# Tuning an antibody Fv against flavodoxin

A tryptophan on a helix, with glutamates for neighbors, is the most distinctive residue of this site on bacterial flavodoxin, a small electron-transfer protein.

Target sequence: MIGVIYWSGTGNTQAMAEAIGKGIADAGQEVVVKSVSEISADEAAAFDKLALGCADMGAEQLEEMEFQPFYEALEPKLSGKKVILFGSYGWGGTWLEEWADHVRAAGGEIVADNLPVFGAPDDAALADCEGCGKTLAGA

Starting Fv: VH: EVTLKESGPALVKPTQTLTLTCTFSGFFSGIGIGQVGWIRQPPGKALEWLANILGADKKYYNPSLKNRLTISKDTSKNQVVLTMTNMDPVDTATYYCARRRLFTLGVWGQGTMVTVSS VL: DIQMTQSPSSLSASVGDRVTITCLASEDIFRRLAWYQQKPGKAPKLLIYAAIVLKSGVPSRFSGSGSGTDYTLTISSLQPEDFATYYCQQSRSDNYTFGGGTKVEIK

The two are predicted to dock like this:
């Protein structure tokens, strides 16, 4: 069972999460796609494989009301897990790479390139999301 | 690029309340200030963390000083305000504000020196 | 409250020396640790985050290592501009704490 967990402000990151979930299901693996409001960090920690997504909303940070508290509670439990990171952004695109550094420091393994998308994902970006879902499923 | 600048009085008398303001400039005034920390440094001494204010208006204070500290945001002015009550000569220090991002204080103001004396 | 014990409090070194500074946390901080450099009269500058990752633009002679409670900053070949005070800081707790600092001086 693989978890795809996201926060989305305008639906852009939700579309990416759904595409990742489709890629995982197409690879023959069971997947749960949930907004961060629908799952606790303890429940997320039960998955061996995670896709984590957050829109930065132009602030170059994790979303501060829901996603950041969730991630802060999850991070100490990432050791041994396989992880991909995704998110839409409106300005500046390097924060996903810094987020990945924290995941690696916590003992998580980043198993595919991070998926930053400027604004709304086009068809090519959604295909990349599906491909990363397949990669996570086979990891 | 975000820049931060501290402002407030250079001299405060014992028992008075210190009010310091951290003003943001450089880009986003429309989304919010983000996360800010306050740190002080007495002359020749180590850095001491005072307070953080996070995006959900969640506030954290140094436990040894928490009864004396108040942190708040004024989003309309792109400012974070620190208030410290009952100032004492041992509180003489340079006071810094810094932007917190991904758990790290990556951008610091220049600091402002506050002297507490009669 | 997480205590950070930094050592040594000061050291003297020559240009070209290898310098090692340590921080000991009172409990596991899961690599939520940063290293800062501070020159006299200046604000601290971030060098390393997540215990091991160099901030962009920081020279490769700086490195961070460690996990659990024990963390180390290493300068592989000290340069004239590296004479400064260095601080570690934990962010495992929302109540941050700094180490006591290490002043690196010219021998």
């Amino acid at each position: 069972m693989i978890g795809v967990i996201y926060w989305s402000g305008t639906g852009n990151t939700q579309a990416m999460a759904e595409a990742i979930g489709k890629g995982i299901a197409d690879a023959g693996q069971e997947v749960v796609v949930k907004s961060v409001s629908e799952i606790s960090a303890d429940e997320a920690a039960a998955f061996d494989k995670l896709a984590l997504g957050c829109a930065d909303m132009g602030a170059e940070q994790l979303e501060e009301m829901e996603f950041q508290p969730f991630y802060e509670a999850l991070e100490p439990k990432l050791s041994g897990k396989k992880v991909i990171l995704f998110g839409s952004y409106g300005w500046g695109g390097t924060w996903l790479e810094e987020w990945a550094d924290h995941v690696r420091a916590a003992g998580g393994e980043i198993v595919a390139d991070n998926l930053p998308v400027f604004g709304a994902p086009d068809d090519a970006a959604l295909a990349d999301c599906e491909g990363c879902g397949k990669t996570l499923a086979g990891a | 690029e975000v820049t931060l600048k501290e402002s407030g009085p250079a001299l405060v008398k014992p028992t008075q309340t210190l009010t310091l303001t951290c003003t943001f400039s450089g880009f986003f005034s429309g989304i919010g200030i983000g996360q800010v920390g306050w740190i002080r440094q007495p002359p020749g001494k180590a850095l001491e963390w005072l307070a953080n204010i996070l995006g959900a208006d969640k506030k954290y204070y140094n436990p040894s000083l928490k009864n004396r500290l108040t942190i708040s945001k004024d989003t309309s002015k792109n400012q974070v305000v620190l208030t410290m009550t009952n100032m004492d000569p041992v509180d003489t220090a340079t006071y810094y504000c810094a932007r917190r991002r991904l758990f790290t204080l990556g951008v610091w103001g220049q600091g402002t020196m506050v002297t507490v004396s009669s | 409250d997480i205590q950070m014990t930094q050592s040594p409090s000061s050291l003297s070194a020559s240009v070209g020396d290898r310098v090692t500074i340590t921080c000991l946390a009172s409990e596991d901080i899961f690599r939520r640790l940063a290293w800062y450099q501070q020159k006299p009269g200046k604000a601290p500058k971030l060098l390393i985050y997540a215990a091991i990752v160099l901030k962009s633009g920081v020279p490769s002679r700086f490195s961070g290592s460690g996990s659990g409670t024990d963390y180390t900053l290493t300068i592989s070949s000290l340069q004239p501009e590296d004479f400064a005070t260095y601080y570690c800081q934990q962010s495992r707790s929302d109540n941050y704490t700094f180490g006591g600092g290490t002043k690196v001086e010219i021998k």

Every structure and change in binding described here is computed, and none is measured. Numbering runs sequentially along each chain and follows no antibody scheme. Each variant is built on, and compared with, the best design so far, called the working design.

## 1. Heavy-chain Q35→V and A56→S

Heavy-chain Q35, in CDR-H1, hydrogen-bonds to target Q61, E64 and Q68, while A56, in CDR-H2, rests against target M65. The prediction for the pair is an improvement, and both substitutions carry forward.

The valine gives up those hydrogen bonds and packs against target Q61, while the serine holds E64 through both backbone and side chain. Several other contacts shift, and heavy-chain R100 gains a backbone hydrogen bond to target Q61. This arrangement may suit the target loop better, but neither substitution can be credited alone.

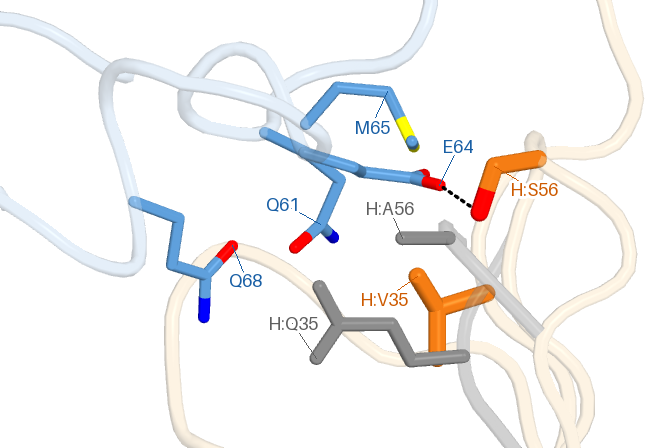
Heavy-chain Q35→V and A56→S, with old side chains in gray, new ones in orange, and target Q61, E64, M65 and Q68 in blue. Here and below, any dashes link polar atoms that lie close in one sampled model; the text follows the consensus of the predictions, so the two can differ.

## 2. Light-chain F30→Y and R92→Y

In the working design, F30 of CDR-L1 lies against target P76, and R92 of CDR-L3 forms a salt bridge with target E72. This variant is expected to leave the Fv far less able to bind.

Light-chain Y30 still meets the proline, but Y92 finds no lasting partner. The lost salt bridge is the likelier cause, though the pair alone cannot establish that.

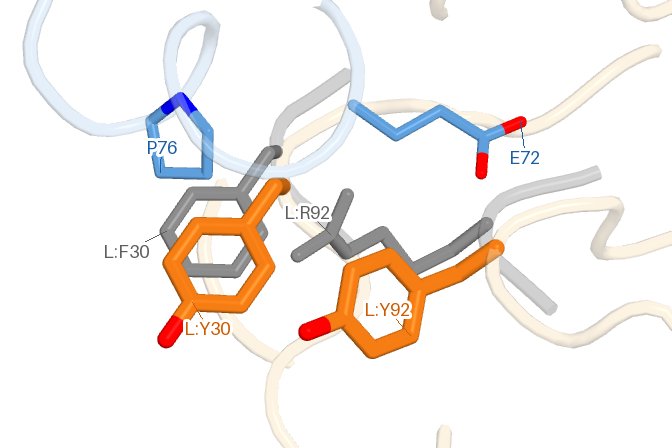
Light-chain F30→Y and R92→Y beside target E72 and P76.

## 3. Light-chain R92→Y

Here only the arginine paired with target E72 changes. With R92→Y alone, the Fv ends up binding far worse in the model.

The tyrosine again makes no stable contact, and light-chain R32 also loses its bridge to target E72. This substitution suffices for a large loss, probably because the glutamate is left without its positive partners.

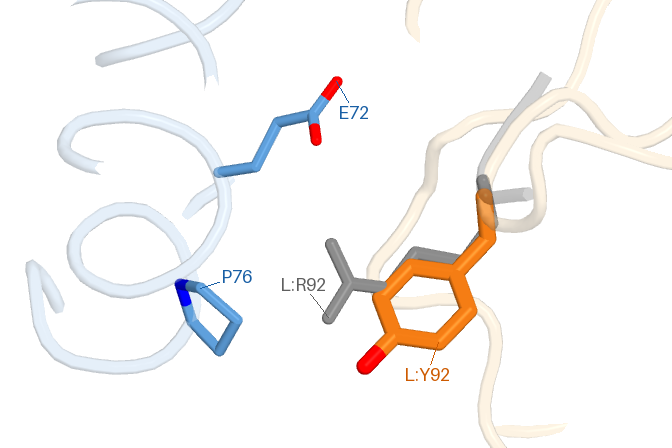
Light-chain R92→Y with target E72 and P76.

## 4. Heavy-chain L102→R

Heavy-chain L102, in CDR-H3, nestles against target W95, E98 and W99 and shares a backbone hydrogen bond with E60. Per the model, binding after L102→R falls steeply.

The Fv can no longer be placed reliably, so there are no new contacts to read. A long, charged side chain presumably fits poorly where leucine meets the two tryptophans.

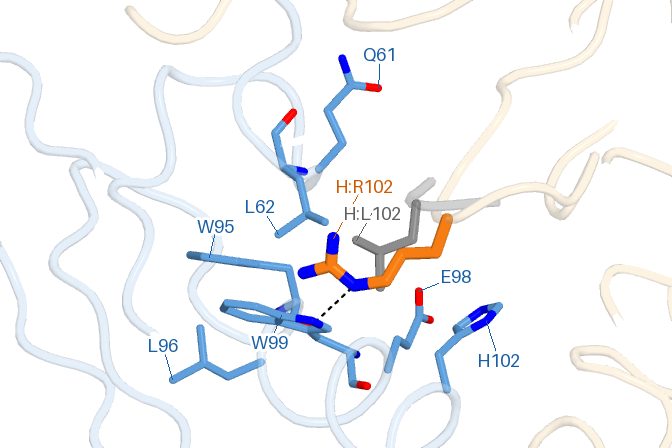
Heavy-chain L102→R among target L62, W95, E98 and W99.

## 5. Light-chain Y49→N

Light-chain Y49, a framework residue, lies across target E98 and D101 and hydrogen-bonds to the latter. The computed result for Y49→N is a major setback.

No dependable bound structure emerges. Asparagine can form hydrogen bonds, but it probably lacks the reach and surface to replace the ring against this helix.

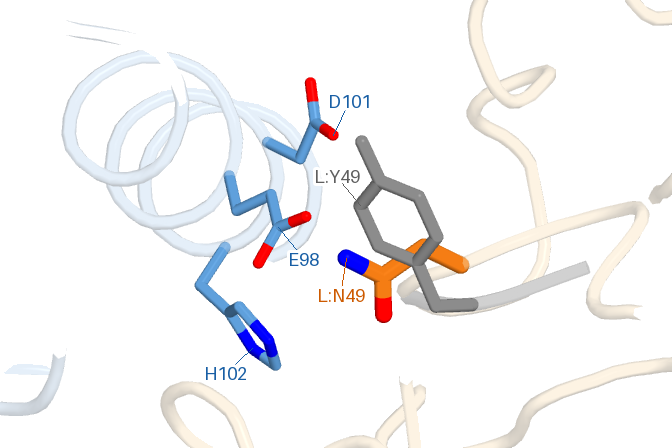
Light-chain Y49→N near target E98, D101 and H102.

## 6. Heavy-chain G34→T

Heavy-chain G34, in CDR-H1, only grazes target A59. The G34→T variant is predicted to be less able to bind.

The threonine makes no persistent contact. Heavy-chain F27, S29 and I33 gain contacts, while I31 leaves target W91 and heavy-chain F103 leaves target Y71. The loop may need glycine's small size or backbone freedom.

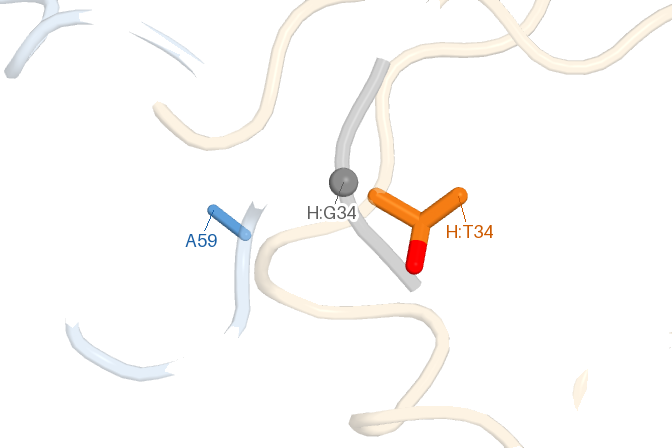
Heavy-chain G34→T next to target A59.

## 7. Heavy-chain R101→K

Heavy-chain R101, in CDR-H3, bridges target E60 and E98 and hydrogen-bonds to T94. With R101→K, the modelled Fv ends up binding better, and lysine joins the working design.

Lysine keeps all those interactions and adds packing against target W95. Its slimmer tip plausibly lets it lie along the tryptophan while still reaching both carboxylates.

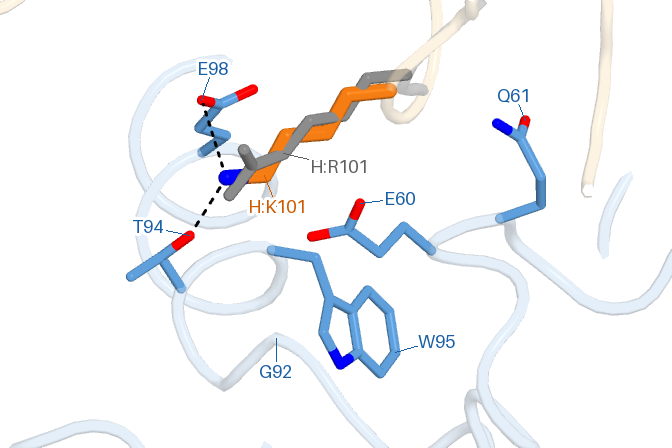
Heavy-chain R101→K among target E60, T94, W95 and E98.

## 8. Heavy-chain L54→Y

Heavy-chain L54, in CDR-H2, leans on target E64. Predicted binding after L54→Y moves neither up nor down appreciably, so leucine stays.

Tyrosine touches the same glutamate, and its ring and hydroxyl apparently add nothing useful.

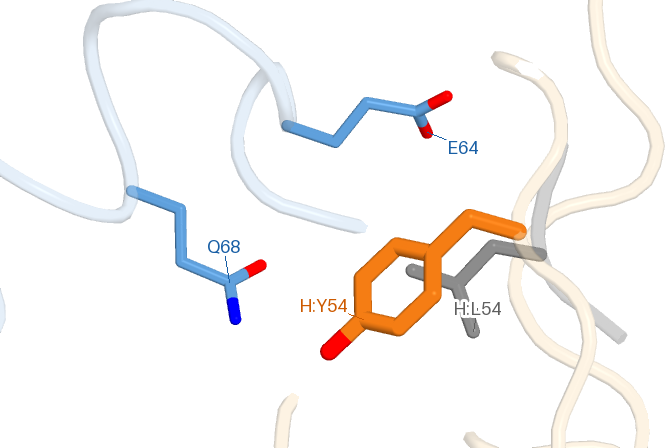
Heavy-chain L54→Y near target E64 and Q68.

## 9. Heavy-chain F103→L

Heavy-chain F103, in CDR-H3, contacts the rings of target Y71 and H102. The prediction for F103→L is a large setback.

Leucine reaches only the histidine, and light-chain R32 and R92 both lose their salt bridges to target E72. The phenyl ring therefore seems to help seat the light chain as well as fill its own space.

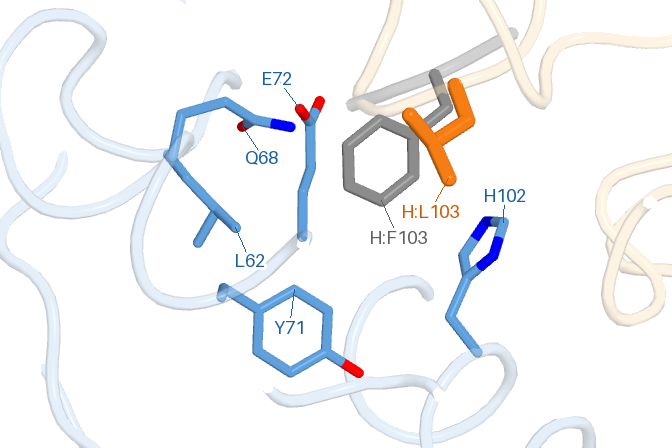
Heavy-chain F103→L with target L62, Y71, E72 and H102.

## 10. Light-chain R92→W

Tryptophan now replaces the CDR-L3 arginine that pairs with target E72. This substitution is expected to leave the Fv less able to bind.

The indole settles against target P76, but the bridges to E72 from light-chain positions 32 and 92 both disappear. The new packing may explain why the loss is milder than with tyrosine, yet neither ring appears to make up for the charge.

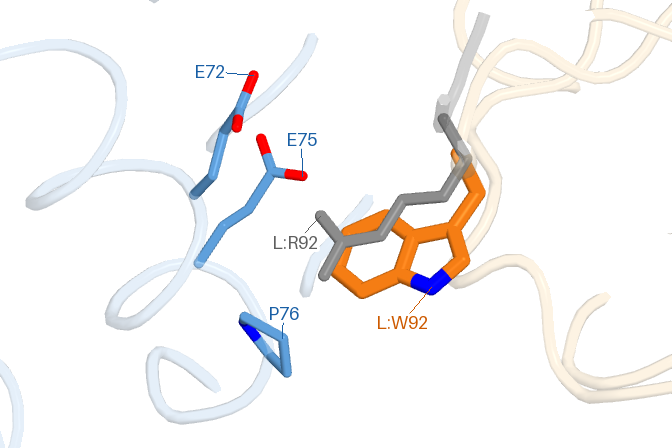
Light-chain R92→W beside target E72, E75 and P76.

## 11. Light-chain Y49→L

This substitution removes the tyrosine that covers target E98 and hydrogen-bonds to D101. With Y49→L, the Fv ends up with worse computed binding.

Leucine touches target H102 instead. Some hydrophobic bulk seems to limit the damage compared with asparagine, but of the three residues only tyrosine offers both a broad face and a far-reaching hydroxyl.

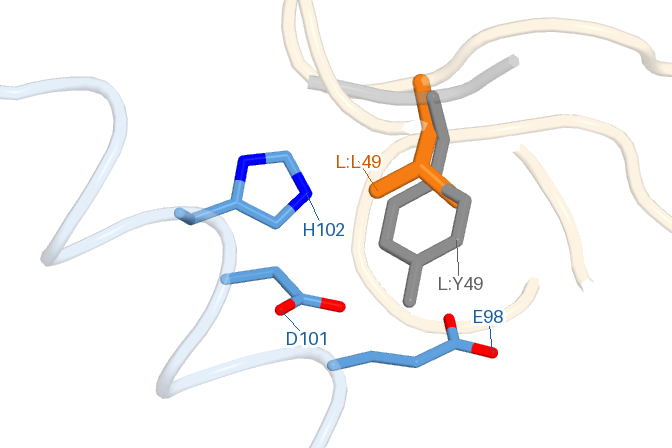
Light-chain Y49→L with target E98, D101 and H102.

## 12. Heavy-chain L102→N

Heavy-chain L102 now sits among target L62, W95, E98 and W99, its backbone still bonded to that of E60. Per the model, binding after L102→N drops sharply.

The complex has no trustworthy predicted arrangement. Asparagine is close to leucine in size, so polarity is the likelier problem in this largely hydrophobic niche.

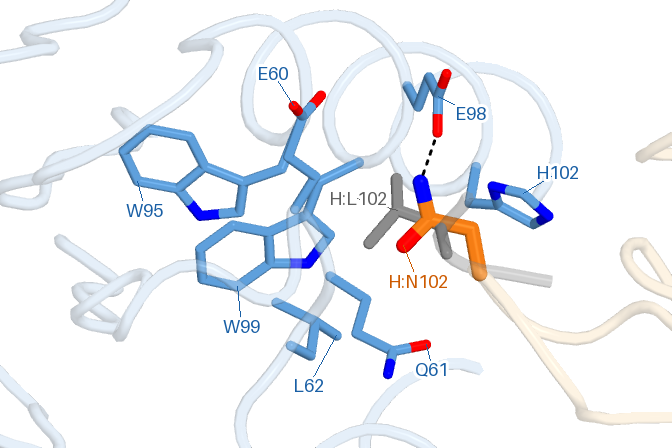
Heavy-chain L102→N among target E60, L62, W95, E98 and W99.

## 13. Heavy-chain K101→Y and L102→K

Heavy-chain K101 pairs with target E60 and E98, and the adjacent leucine contacts target L62, W95 and W99. Together, these substitutions amount to a severe predicted setback.

The binding geometry is too uncertain to interpret. Lysine puts a charge where arginine and asparagine already fare badly, and tyrosine cannot form the salt bridges. Either could hurt, and their shares cannot be separated.

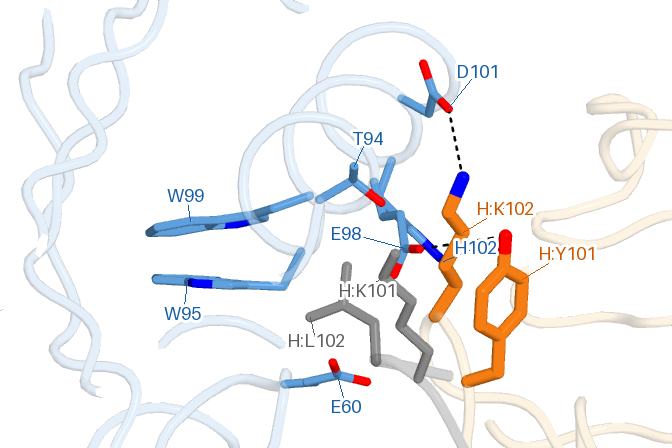
Heavy-chain K101→Y and L102→K with target E60, W95, E98 and W99.

## 14. Light-chain A50→H

Light-chain A50, in CDR-L2, sits against target H102. The A50→H variant is predicted to be less able to bind.

Histidine touches more of the target, reaching E75 and A105 and hydrogen-bonding to H102. Some neighbors gain contacts too, but heavy-chain L102 loses target W95, and light-chain R31 and Y49 lose their packing against target A105 and E98, respectively. The larger residue probably displaces contacts worth more than those it adds.

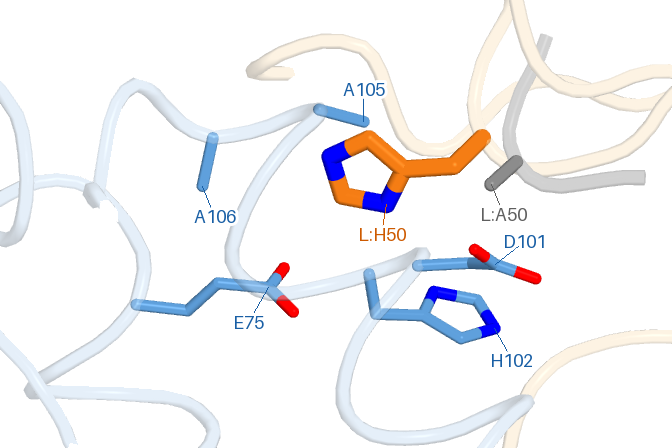
Light-chain A50→H near target E75, H102 and A105.

## 15. Light-chain N95→P

Light-chain N95, in CDR-L3, has no sustained contact with the target. With N95→P, the Fv ends up binding better in the model, and proline is carried forward.

Proline makes no lasting contact either, and heavy-chain R100 merely trades a hydrogen bond to target Q61 for packing. The contacts do not explain the gain, though proline may stiffen the loop in a useful shape.

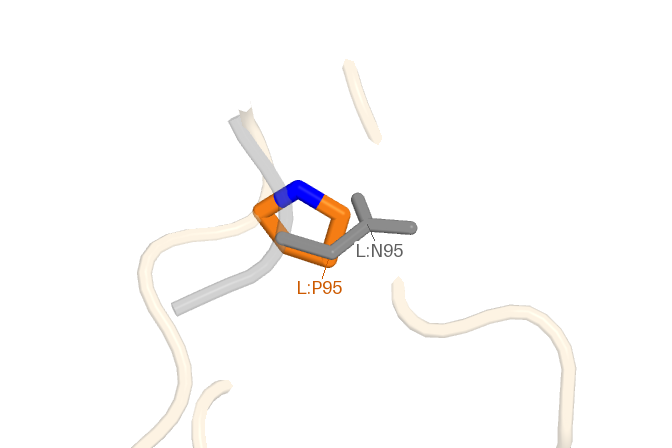
Light-chain N95→P, with no target residue close enough to draw.

## 16. Heavy-chain R100→L

Heavy-chain R100, in CDR-H3, lies against target Q61 and hydrogen-bonds to it through the backbone. Computed binding after R100→L moves downward.

Leucine keeps the packing but loses the hydrogen bond, which suggests a shifted backbone. Removing a positive charge near so acidic a surface may also contribute.

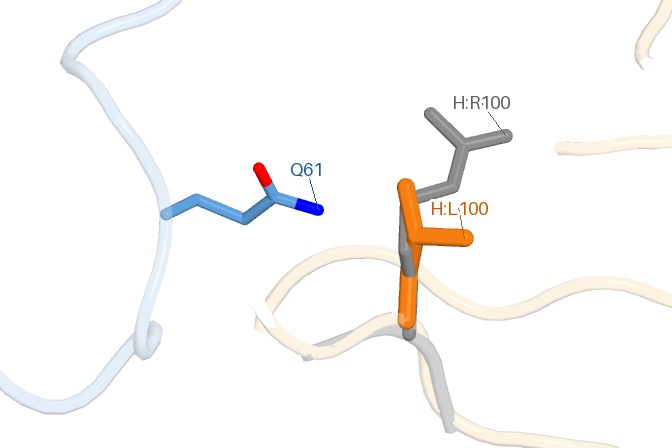
Heavy-chain R100→L beside target Q61.

## 17. Heavy-chain L54→Y

Heavy-chain L54 still rests on target E64, and the substitution recurs with light-chain P95 now present. The prediction is a neutral change, and leucine is retained.

Tyrosine keeps that contact, while heavy-chain K101 gains packing against target T94 and loses its bridge to E60. The position seems to accept either side chain in both backgrounds.

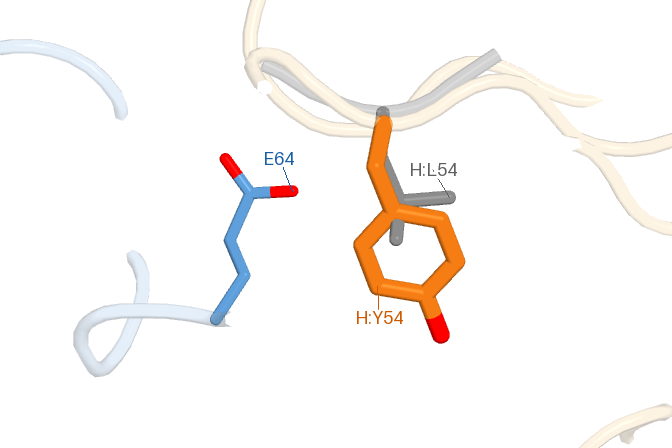
Heavy-chain L54→Y against target E64.

## The final design and what the target favors

The best design is variant 15, carrying heavy-chain Q35→V, A56→S and R101→K with light-chain N95→P. It is predicted to bind far better than the starting Fv, and its interface is modelled with confidence.

Final Fv: VH: EVTLKESGPALVKPTQTLTLTCTFSGFFSGIGIGVVGWIRQPPGKALEWLANILGSDKKYYNPSLKNRLTISKDTSKNQVVLTMTNMDPVDTATYYCARRKLFTLGVWGQGTMVTVSS VL: DIQMTQSPSSLSASVGDRVTITCLASEDIFRRLAWYQQKPGKAPKLLIYAAIVLKSGVPSRFSGSGSGTDYTLTISSLQPEDFATYYCQQSRSDPYTFGGGTKVEIK

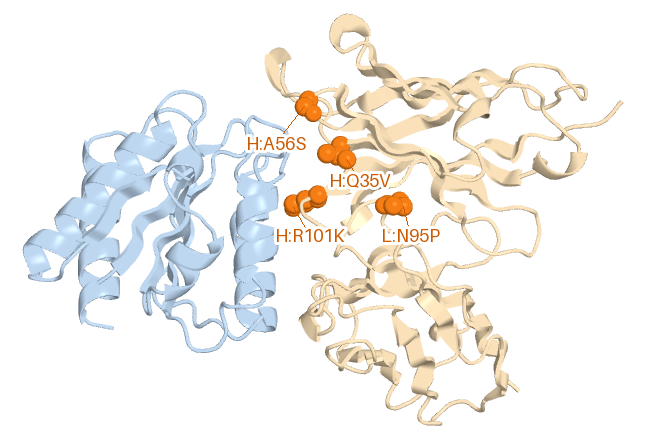
The final complex, with the target in pale blue, the Fv in pale orange, and side chains that differ from the start as orange spheres.

The predictions favor a hydrophobic center supplied by CDR-H3: leucine at heavy-chain 102 against target L62, W95 and W99, and phenylalanine at heavy-chain 103 against target L62, Y71 and H102. Around it they favor positive charge, with heavy-chain K101 between target E60 and E98, and light-chain R32 and R92 on target E72. Arginine also does better than leucine at heavy-chain 100.

Farther out, they favor light-chain Y49 hydrogen-bonded to target D101, and heavy-chain V35 and S56, as a pair, along target Q61 and E64. Small residues suit heavy-chain 34 and light-chain 50, proline suits light-chain 95, and heavy-chain 54 takes leucine or tyrosine. The predictions argue against polar or charged residues at heavy-chain 102, trimming the rings at heavy-chain 103 or light-chain 49, and trading a salt bridge for aromatic bulk.